The starting design was a 123-residue nanobody (VHH) that sat against a helix of its target, thioredoxin.

Target sequence: MVTLYTTPTCGTCKVAERRLDDAGIDFEKVDLTLNPVILEEIRERLGVAPGQKLQLPILGFEGELHTIVALRDIIRTAVG

Starting nanobody: QVQLQESGGGLVQAGGSLRLSCTTSGFTFSTTVASWFRQAPGEEREFVGAITSSGSYTDYADSVKGRFTISRDNAKNTFYLQMNSLKTEDTAVYYCAAARLDPHYHSARYKYWGQGTQVTVSS

This is the structural model for those sequences.
Amino acid sequence: MVTLYTTPTCGTCKVAERRLDDAGIDFEKVDLTLNPVILEEIRERLGVAPGQKLQLPILGFEGELHTIVALRDIIRTAVG
Amino acid sequence: QVQLQESGGGLVQAGGSLRLSCTTSGFTFSTTVASWFRQAPGEEREFVGAITSSGSYTDYADSVKGRFTISRDNAKNTFYLQMNSLKTEDTAVYYCAAARLDPHYHSARYKYWGQGTQVTVSS
Repeated sequence: MVTLYTTPTCGTCKVAERRLDDAGIDFEKVDLTLNPVILEEIRERLGVAPGQKLQLPILGFEGELHTIVALRDIIRTAVG
Repeated sequence: QVQLQESGGGLVQAGGSLRLSCTTSGFTFSTTVASWFRQAPGEEREFVGAITSSGSYTDYADSVKGRFTISRDNAKNTFYLQMNSLKTEDTAVYYCAAARLDPHYHSARYKYWGQGTQVTVSS
């Protein structure tokens, strides 16, 4: 199971959704604009400093948080 | 088995204070976002407030800002809602909930729920 942490205006998030769909991987989306405490939880876990931008999407997989850079590896692991 | 149990509800006069507790077991509480919700008769369940797993950040519904405070004690697997300056419109059943940011638990329900505790504020 993959969780995708997104905002409505995130273009890279839509690309990630399509790639997960194309691979047949089940996922859930969480809208961070509606969940400010979840956003702050993510920032703390990833060590994102105040004033620095959180790059989206963030992916939850196997109990860890990942950036978009891990998408290919996550897909390979989830398919395999 | 996951359990959340609210306590501390009761009858209180307007202007008074009450402290609710939520004791948890059956999961790793220290890695969860913890939340309070409430539901008045005939109303939808509404968000009251939430706190990060470390306790570093809180957010509250506008209707309770400045009057309610959420805190947590991860060593005791417990979190709290301090309610001050209570109003009759605060009368509701209060529910505690916890959410994990862990893919093992994020199917539609990243929150675990208690059974609720009644708070009644009289004039």

All structures and binding outcomes here came from computation, not experiment. Residues are numbered sequentially along each chain, without an antibody numbering scheme.

In the nanobody's CDR1, V33 rested on target V37, I38 and E41, and the backbone of T31 hydrogen-bonded to target R45. In CDR2, A50, T52 and Y57 together covered target V37 and E40, while S53 hydrogen-bonded to target E41, and S54 and S56 to target E44. In CDR3, L101 lay against target Y5, E41 and R45, P103 against target E62 and G63, and H106 against target M1. This design was the first reference, meaning the best design so far, from which each mutant was made and against which it was judged.

## Mutant 1: S53R

My read on S53R was a probable loss in predicted affinity. The CDR2 serine had hydrogen-bonded to target E41 through both backbone and side chain, whereas the arginine mutant could not be placed reliably. A positive charge might seem suited to this acidic helix, but arginine was probably too large for the position.

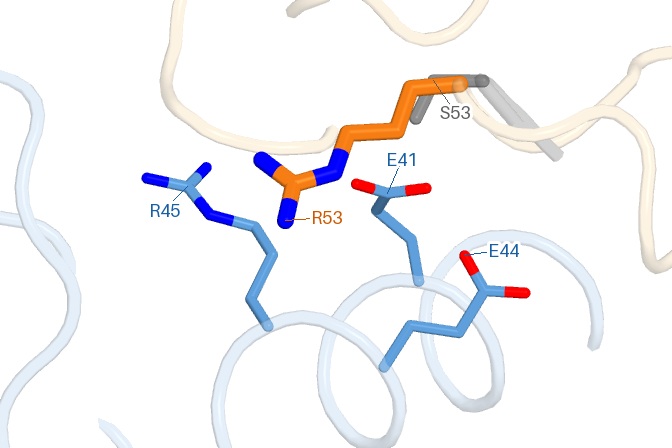
S53R is shown with the old side chain in gray, the new one in orange, and target E41, E44 and R45 in blue. These views use one predicted model apiece and draw its polar contacts as dashes; a bond that most other predictions lack is treated as absent in the text.

## Mutant 2: H106R

The binder bearing H106R was predicted to engage the target about as tightly as the reference, and was not kept. This CDR3 residue left target M1 and only grazed target L34 as the pose shifted. Binder L101, H104 and Y105 gained contacts with target L65, E28 and I38, respectively, while binder V33 lost target I38 and binder P103 lost target E62 and G63. The gains and losses may have cancelled.

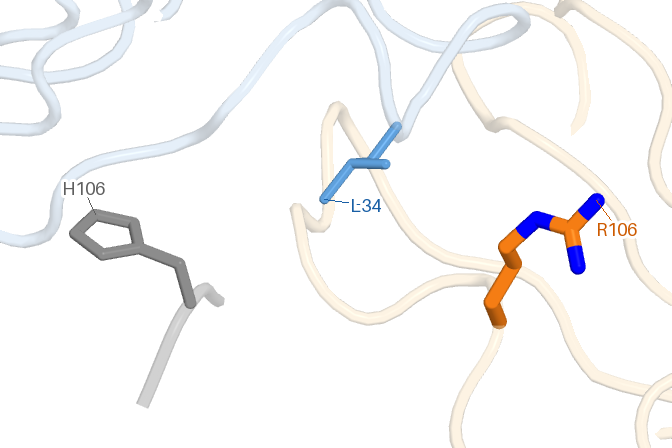
H106R is shown beside target L34, with the old binder laid onto the new pose.

## Mutant 3: Y105P

The bottom line on Y105P was improved predicted binding, and it became the reference. Neither residue at this CDR3 position touched the target consistently. The pose shifted, separating binder V33 from target V37 and binder P103 from target E62 and G63, so the contacts did not explain the gain. Proline restricts the backbone and may have favored a useful loop shape.

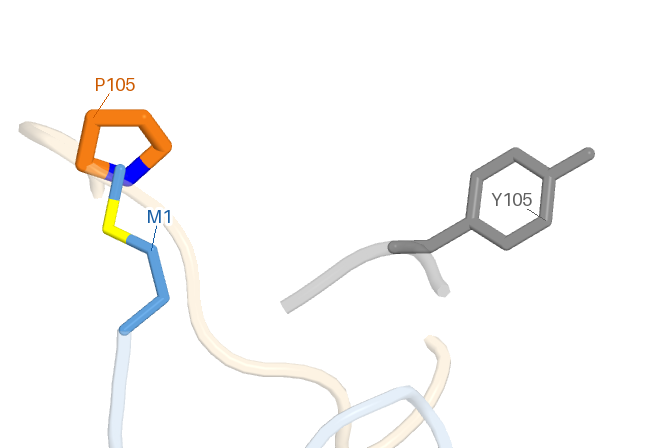
Y105P is shown with target M1, with the old binder superimposed on the new pose.

## Mutant 4: A50V

After A50V, the binder was expected to bind far more loosely. The CDR2 alanine had sat against target V37, and with valine no dependable pose emerged. Although valine is hydrophobic like that partner, its two extra methyl groups may not have fitted the space.

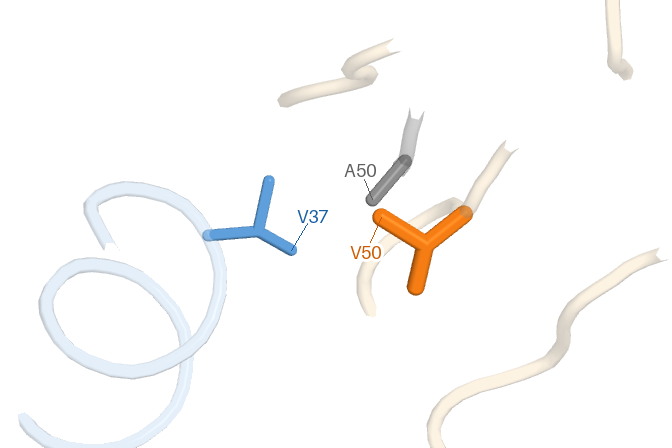
A50V is shown beside target V37.

## Mutant 5: S53G

The computed binding outlook for S53G was strongly negative. Glycine removed the hydroxyl that had bonded to target E41, and the complex could no longer be modelled with confidence. Since both a larger and a smaller replacement had lost ground, the likeliest common cause was the loss of serine's short-range hydrogen bond.

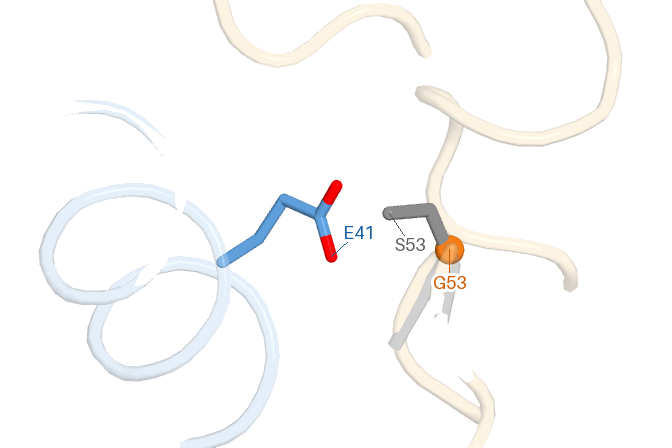
S53G is shown beside target E41.

## Mutant 6: V33I

I read V33I as a probable gain in predicted affinity. In the reference, this CDR1 valine touched only target E41, but isoleucine reached target V37 and I38 as well. One extra carbon apparently let it cover the hydrophobic part of the helix while keeping a branched shape. V33I/Y105P became the reference.

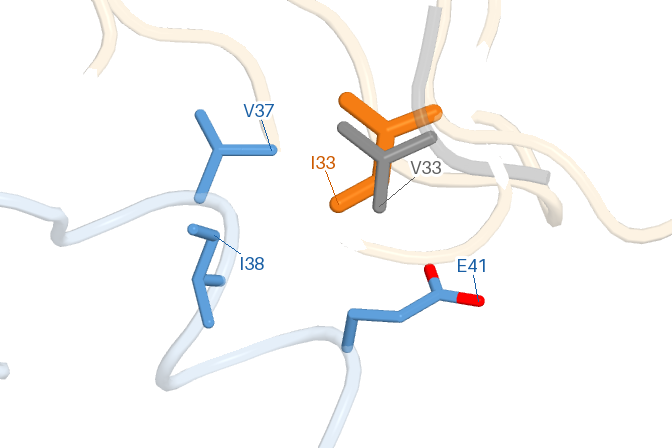
V33I is shown with target V37, I38 and E41.

## Mutant 7: D102K

The binder bearing D102K was modelled as engaging the target less tightly than the reference. Neither aspartate nor lysine made a lasting target contact from this CDR3 position, so direct contacts offered no explanation. Reversing the charge may have been unfavorable in the neighborhood of target R45.

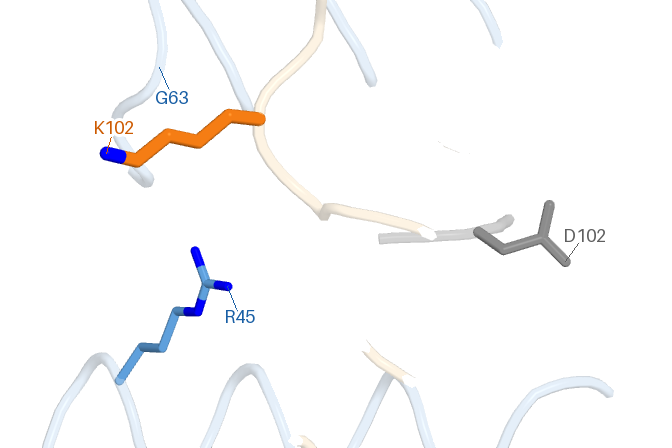
D102K is shown with target R45 and G63, with the old binder laid onto the new pose.

## Mutant 8: H106R

The verdict on H106R, this time added to V33I/Y105P, was much poorer predicted binding. Neither histidine nor arginine held a contact with the target, leaving the cause unclear. The same mutation had been roughly neutral in the starting design, so its effect depended on the background, perhaps through the proline now beside it.

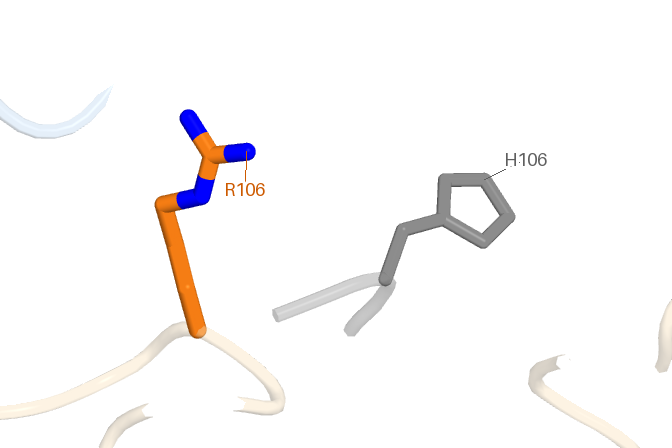
H106R is shown with the old binder overlaid on the new pose and no target residue near enough to draw.

## Mutant 9: I51F

After I51F, predicted binding was far weaker. The CDR2 isoleucine had only brushed target V37, yet the phenylalanine mutant had no convincing placement on the target. A bulky ring here may have disturbed the nanobody's own packing and displaced its neighbors A50 and T52.

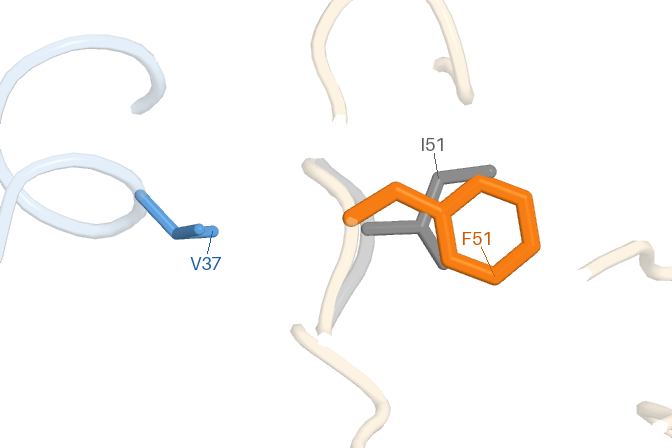
I51F is shown beside target V37.

## Mutant 10: D59L

For D59L, the predicted binding outlook was negative. The CDR2 aspartate had rested on target P36, whereas leucine lay against target V37, and binder P105 picked up a contact with target I38. These new hydrophobic contacts apparently did not make up for losing the aspartate's charge or its fit at the start of the helix.

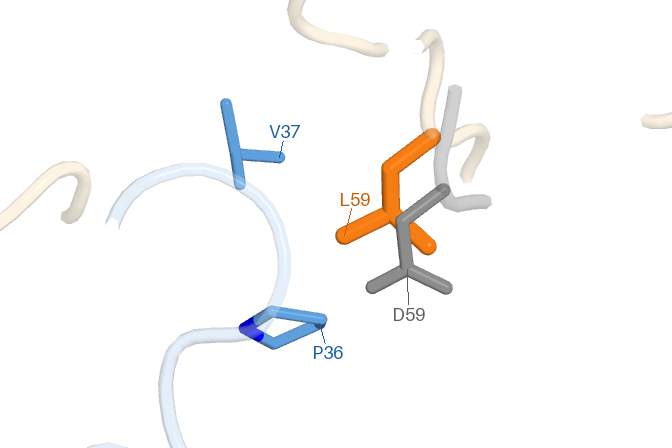
D59L is shown with target P36 and V37.

## Mutant 11: R109S

My read on R109S was probably no real difference in predicted affinity, and the reference kept its arginine. That CDR3 side chain had lain against target E28 and formed a salt bridge with it, while serine made no regular contact. The bridge seemed to contribute little, as often happens when charged groups can interact with water instead.

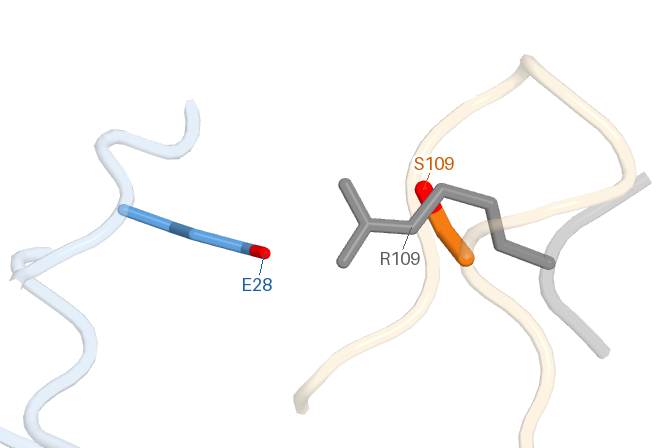
R109S is shown beside target E28.

## Mutant 12: A99L

The binder bearing A99L was predicted to engage the target more tightly than the reference. Alanine at this CDR3 position had made no consistent contact, but leucine reached target I38. It probably extended the hydrophobic patch that binder I33 already formed against the helix. V33I/A99L/Y105P became the reference.

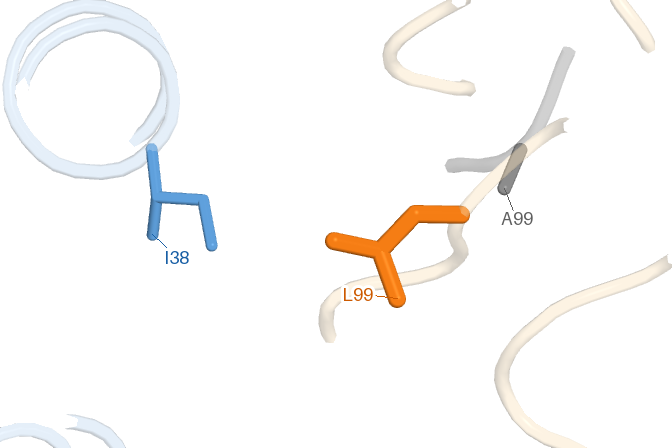
A99L is shown beside target I38.

## Mutant 13: I33V

The bottom line on I33V was poorer computed binding. Restoring the original valine kept the contact with target E41 but gave up target V37 and I38. This supported the earlier reading of isoleucine's extra reach and suggested that binder L99 could not stand in for it.

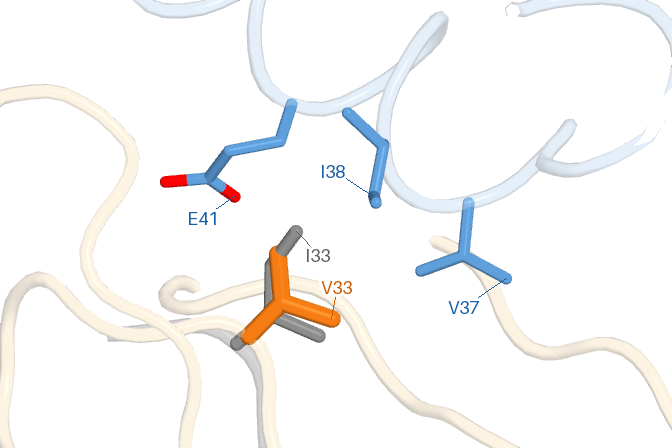
I33V is shown with target V37, I38 and E41.

## Mutant 14: L101F

After L101F, the binder was expected to bind more loosely. In the reference, leucine nestled among target Y5, I38, E41 and L65, with a backbone hydrogen bond to that tyrosine. Phenylalanine added a contact with target R45 but lost target I38 and the hydrogen bond, and binder D102 came away from target G63. The flat, larger ring probably fitted this site less well.

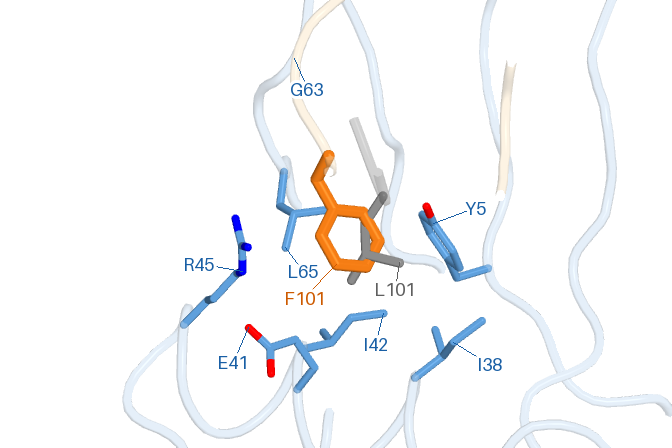
L101F is shown with target Y5, I38, E41, I42, R45, G63 and L65.

## Mutant 15: P105H

The modelled binding outlook for P105H was negative. Proline lay against target E62 in this reference, whereas histidine only skimmed target M1. Both tyrosine and histidine had now fared worse than proline, consistent with a benefit from its constrained backbone.

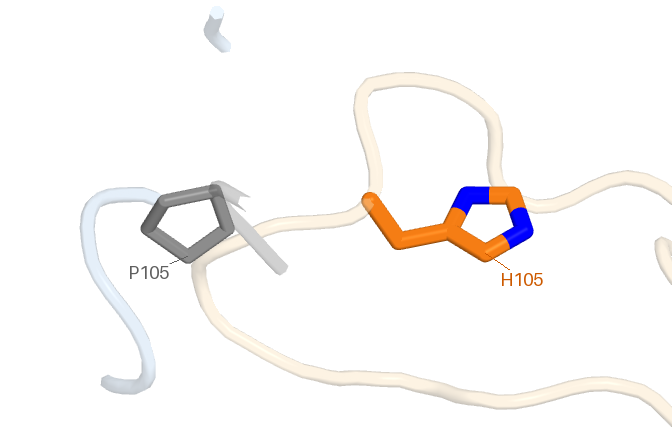
P105H is shown with the old binder laid onto the new pose and no target residue close enough to draw.

## Mutant 16: P103K

I read P103K as a probable loss in predicted affinity. The proline had touched target M1 and G60 and made backbone-to-backbone hydrogen bonds with target E62 and G63. Lysine held none of these contacts, despite the acidic residues nearby. Loop shape seemed to matter more here than complementary charge.

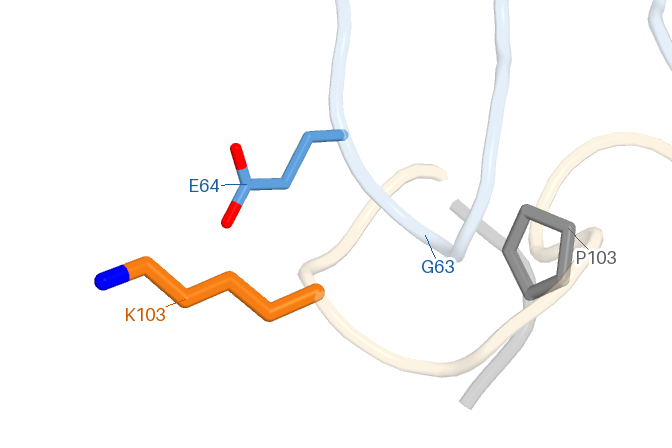
P103K is shown with target G63 and E64, with the old binder superimposed on the new pose.

## Mutant 17: L99V

The binder bearing L99V was predicted to hold the target less tightly than the reference. Valine lost leucine's contact with target I38 and found no steady replacement. Like alanine, it was hydrophobic but apparently too short to span the gap.

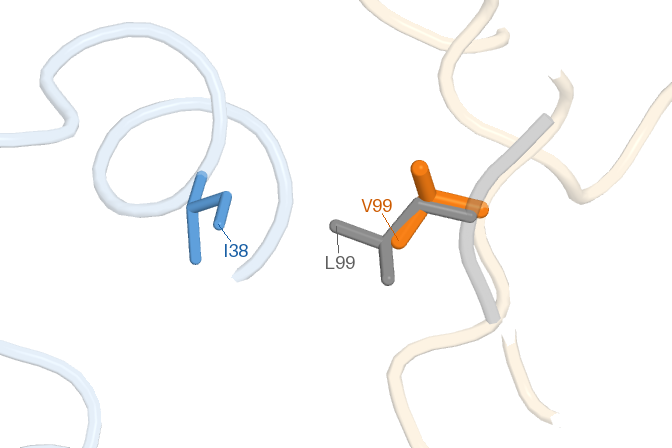
L99V is shown beside target I38.

## Mutant 18: D102S

The verdict on D102S was poorer predicted binding. In this reference, aspartate formed a salt bridge with target R45 and leaned on target G63 and E64. Serine touched target G60 and G63 and hydrogen-bonded to the backbone of target G63 and E64, but the bridge was gone. Together with D102K, this suggested a preference for negative charge here.

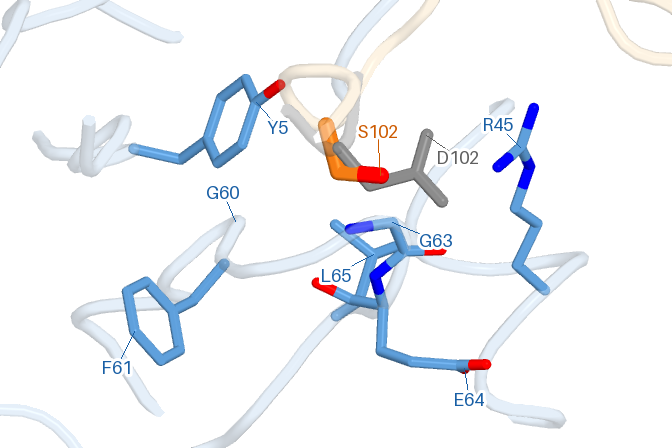
D102S is shown with target Y5, R45, G60, F61, G63, E64 and L65.

## The final design

The best design overall was V33I/A99L/Y105P. Its predicted binding was far better than that of the starting design, and its interface was modelled with moderate confidence.

Final nanobody: QVQLQESGGGLVQAGGSLRLSCTTSGFTFSTTIASWFRQAPGEEREFVGAITSSGSYTDYADSVKGRFTISRDNAKNTFYLQMNSLKTEDTAVYYCAALRLDPHPHSARYKYWGQGTQVTVSS

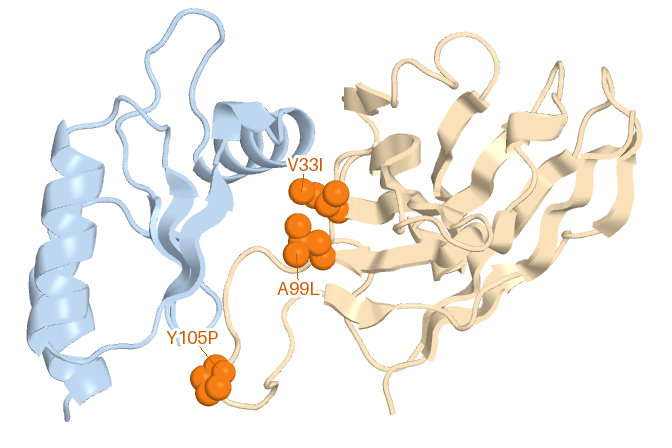
The whole final complex is shown with the target in pale blue, the binder in pale orange, and the side chains that differ from the start as orange spheres.

## What this target wanted from a binder

The predictions favored aliphatic side chains of well-matched length around target V37 and I38. Binder I33 and L99 reached where shorter residues did not, while A50 did much better than valine and L101 better than phenylalanine. On the acidic part of the helix, they favored binder S53 bonding to target E41. Binder S54 and S56 bonded to target E44, and binder T31, T52 and Y57 also lined the helix, but none of these five was varied.

In CDR3, the predictions favored an acidic D102 opposite target R45 and prolines at 103 and 105 beside the target's E62–G63 loop. The salt bridge from binder R109 appeared dispensable in the one background tested.

The binder changes they disfavored were extra bulk at 50, 51 and 101, shorter side chains at 33 and 99, replacement of S53 or either proline, and leucine at 59. They also gave no support to adding positive charge merely because the site was rich in glutamate: arginine or lysine at binder positions 53, 102, 103 and 106 was at best neutral for predicted binding, and usually harmful.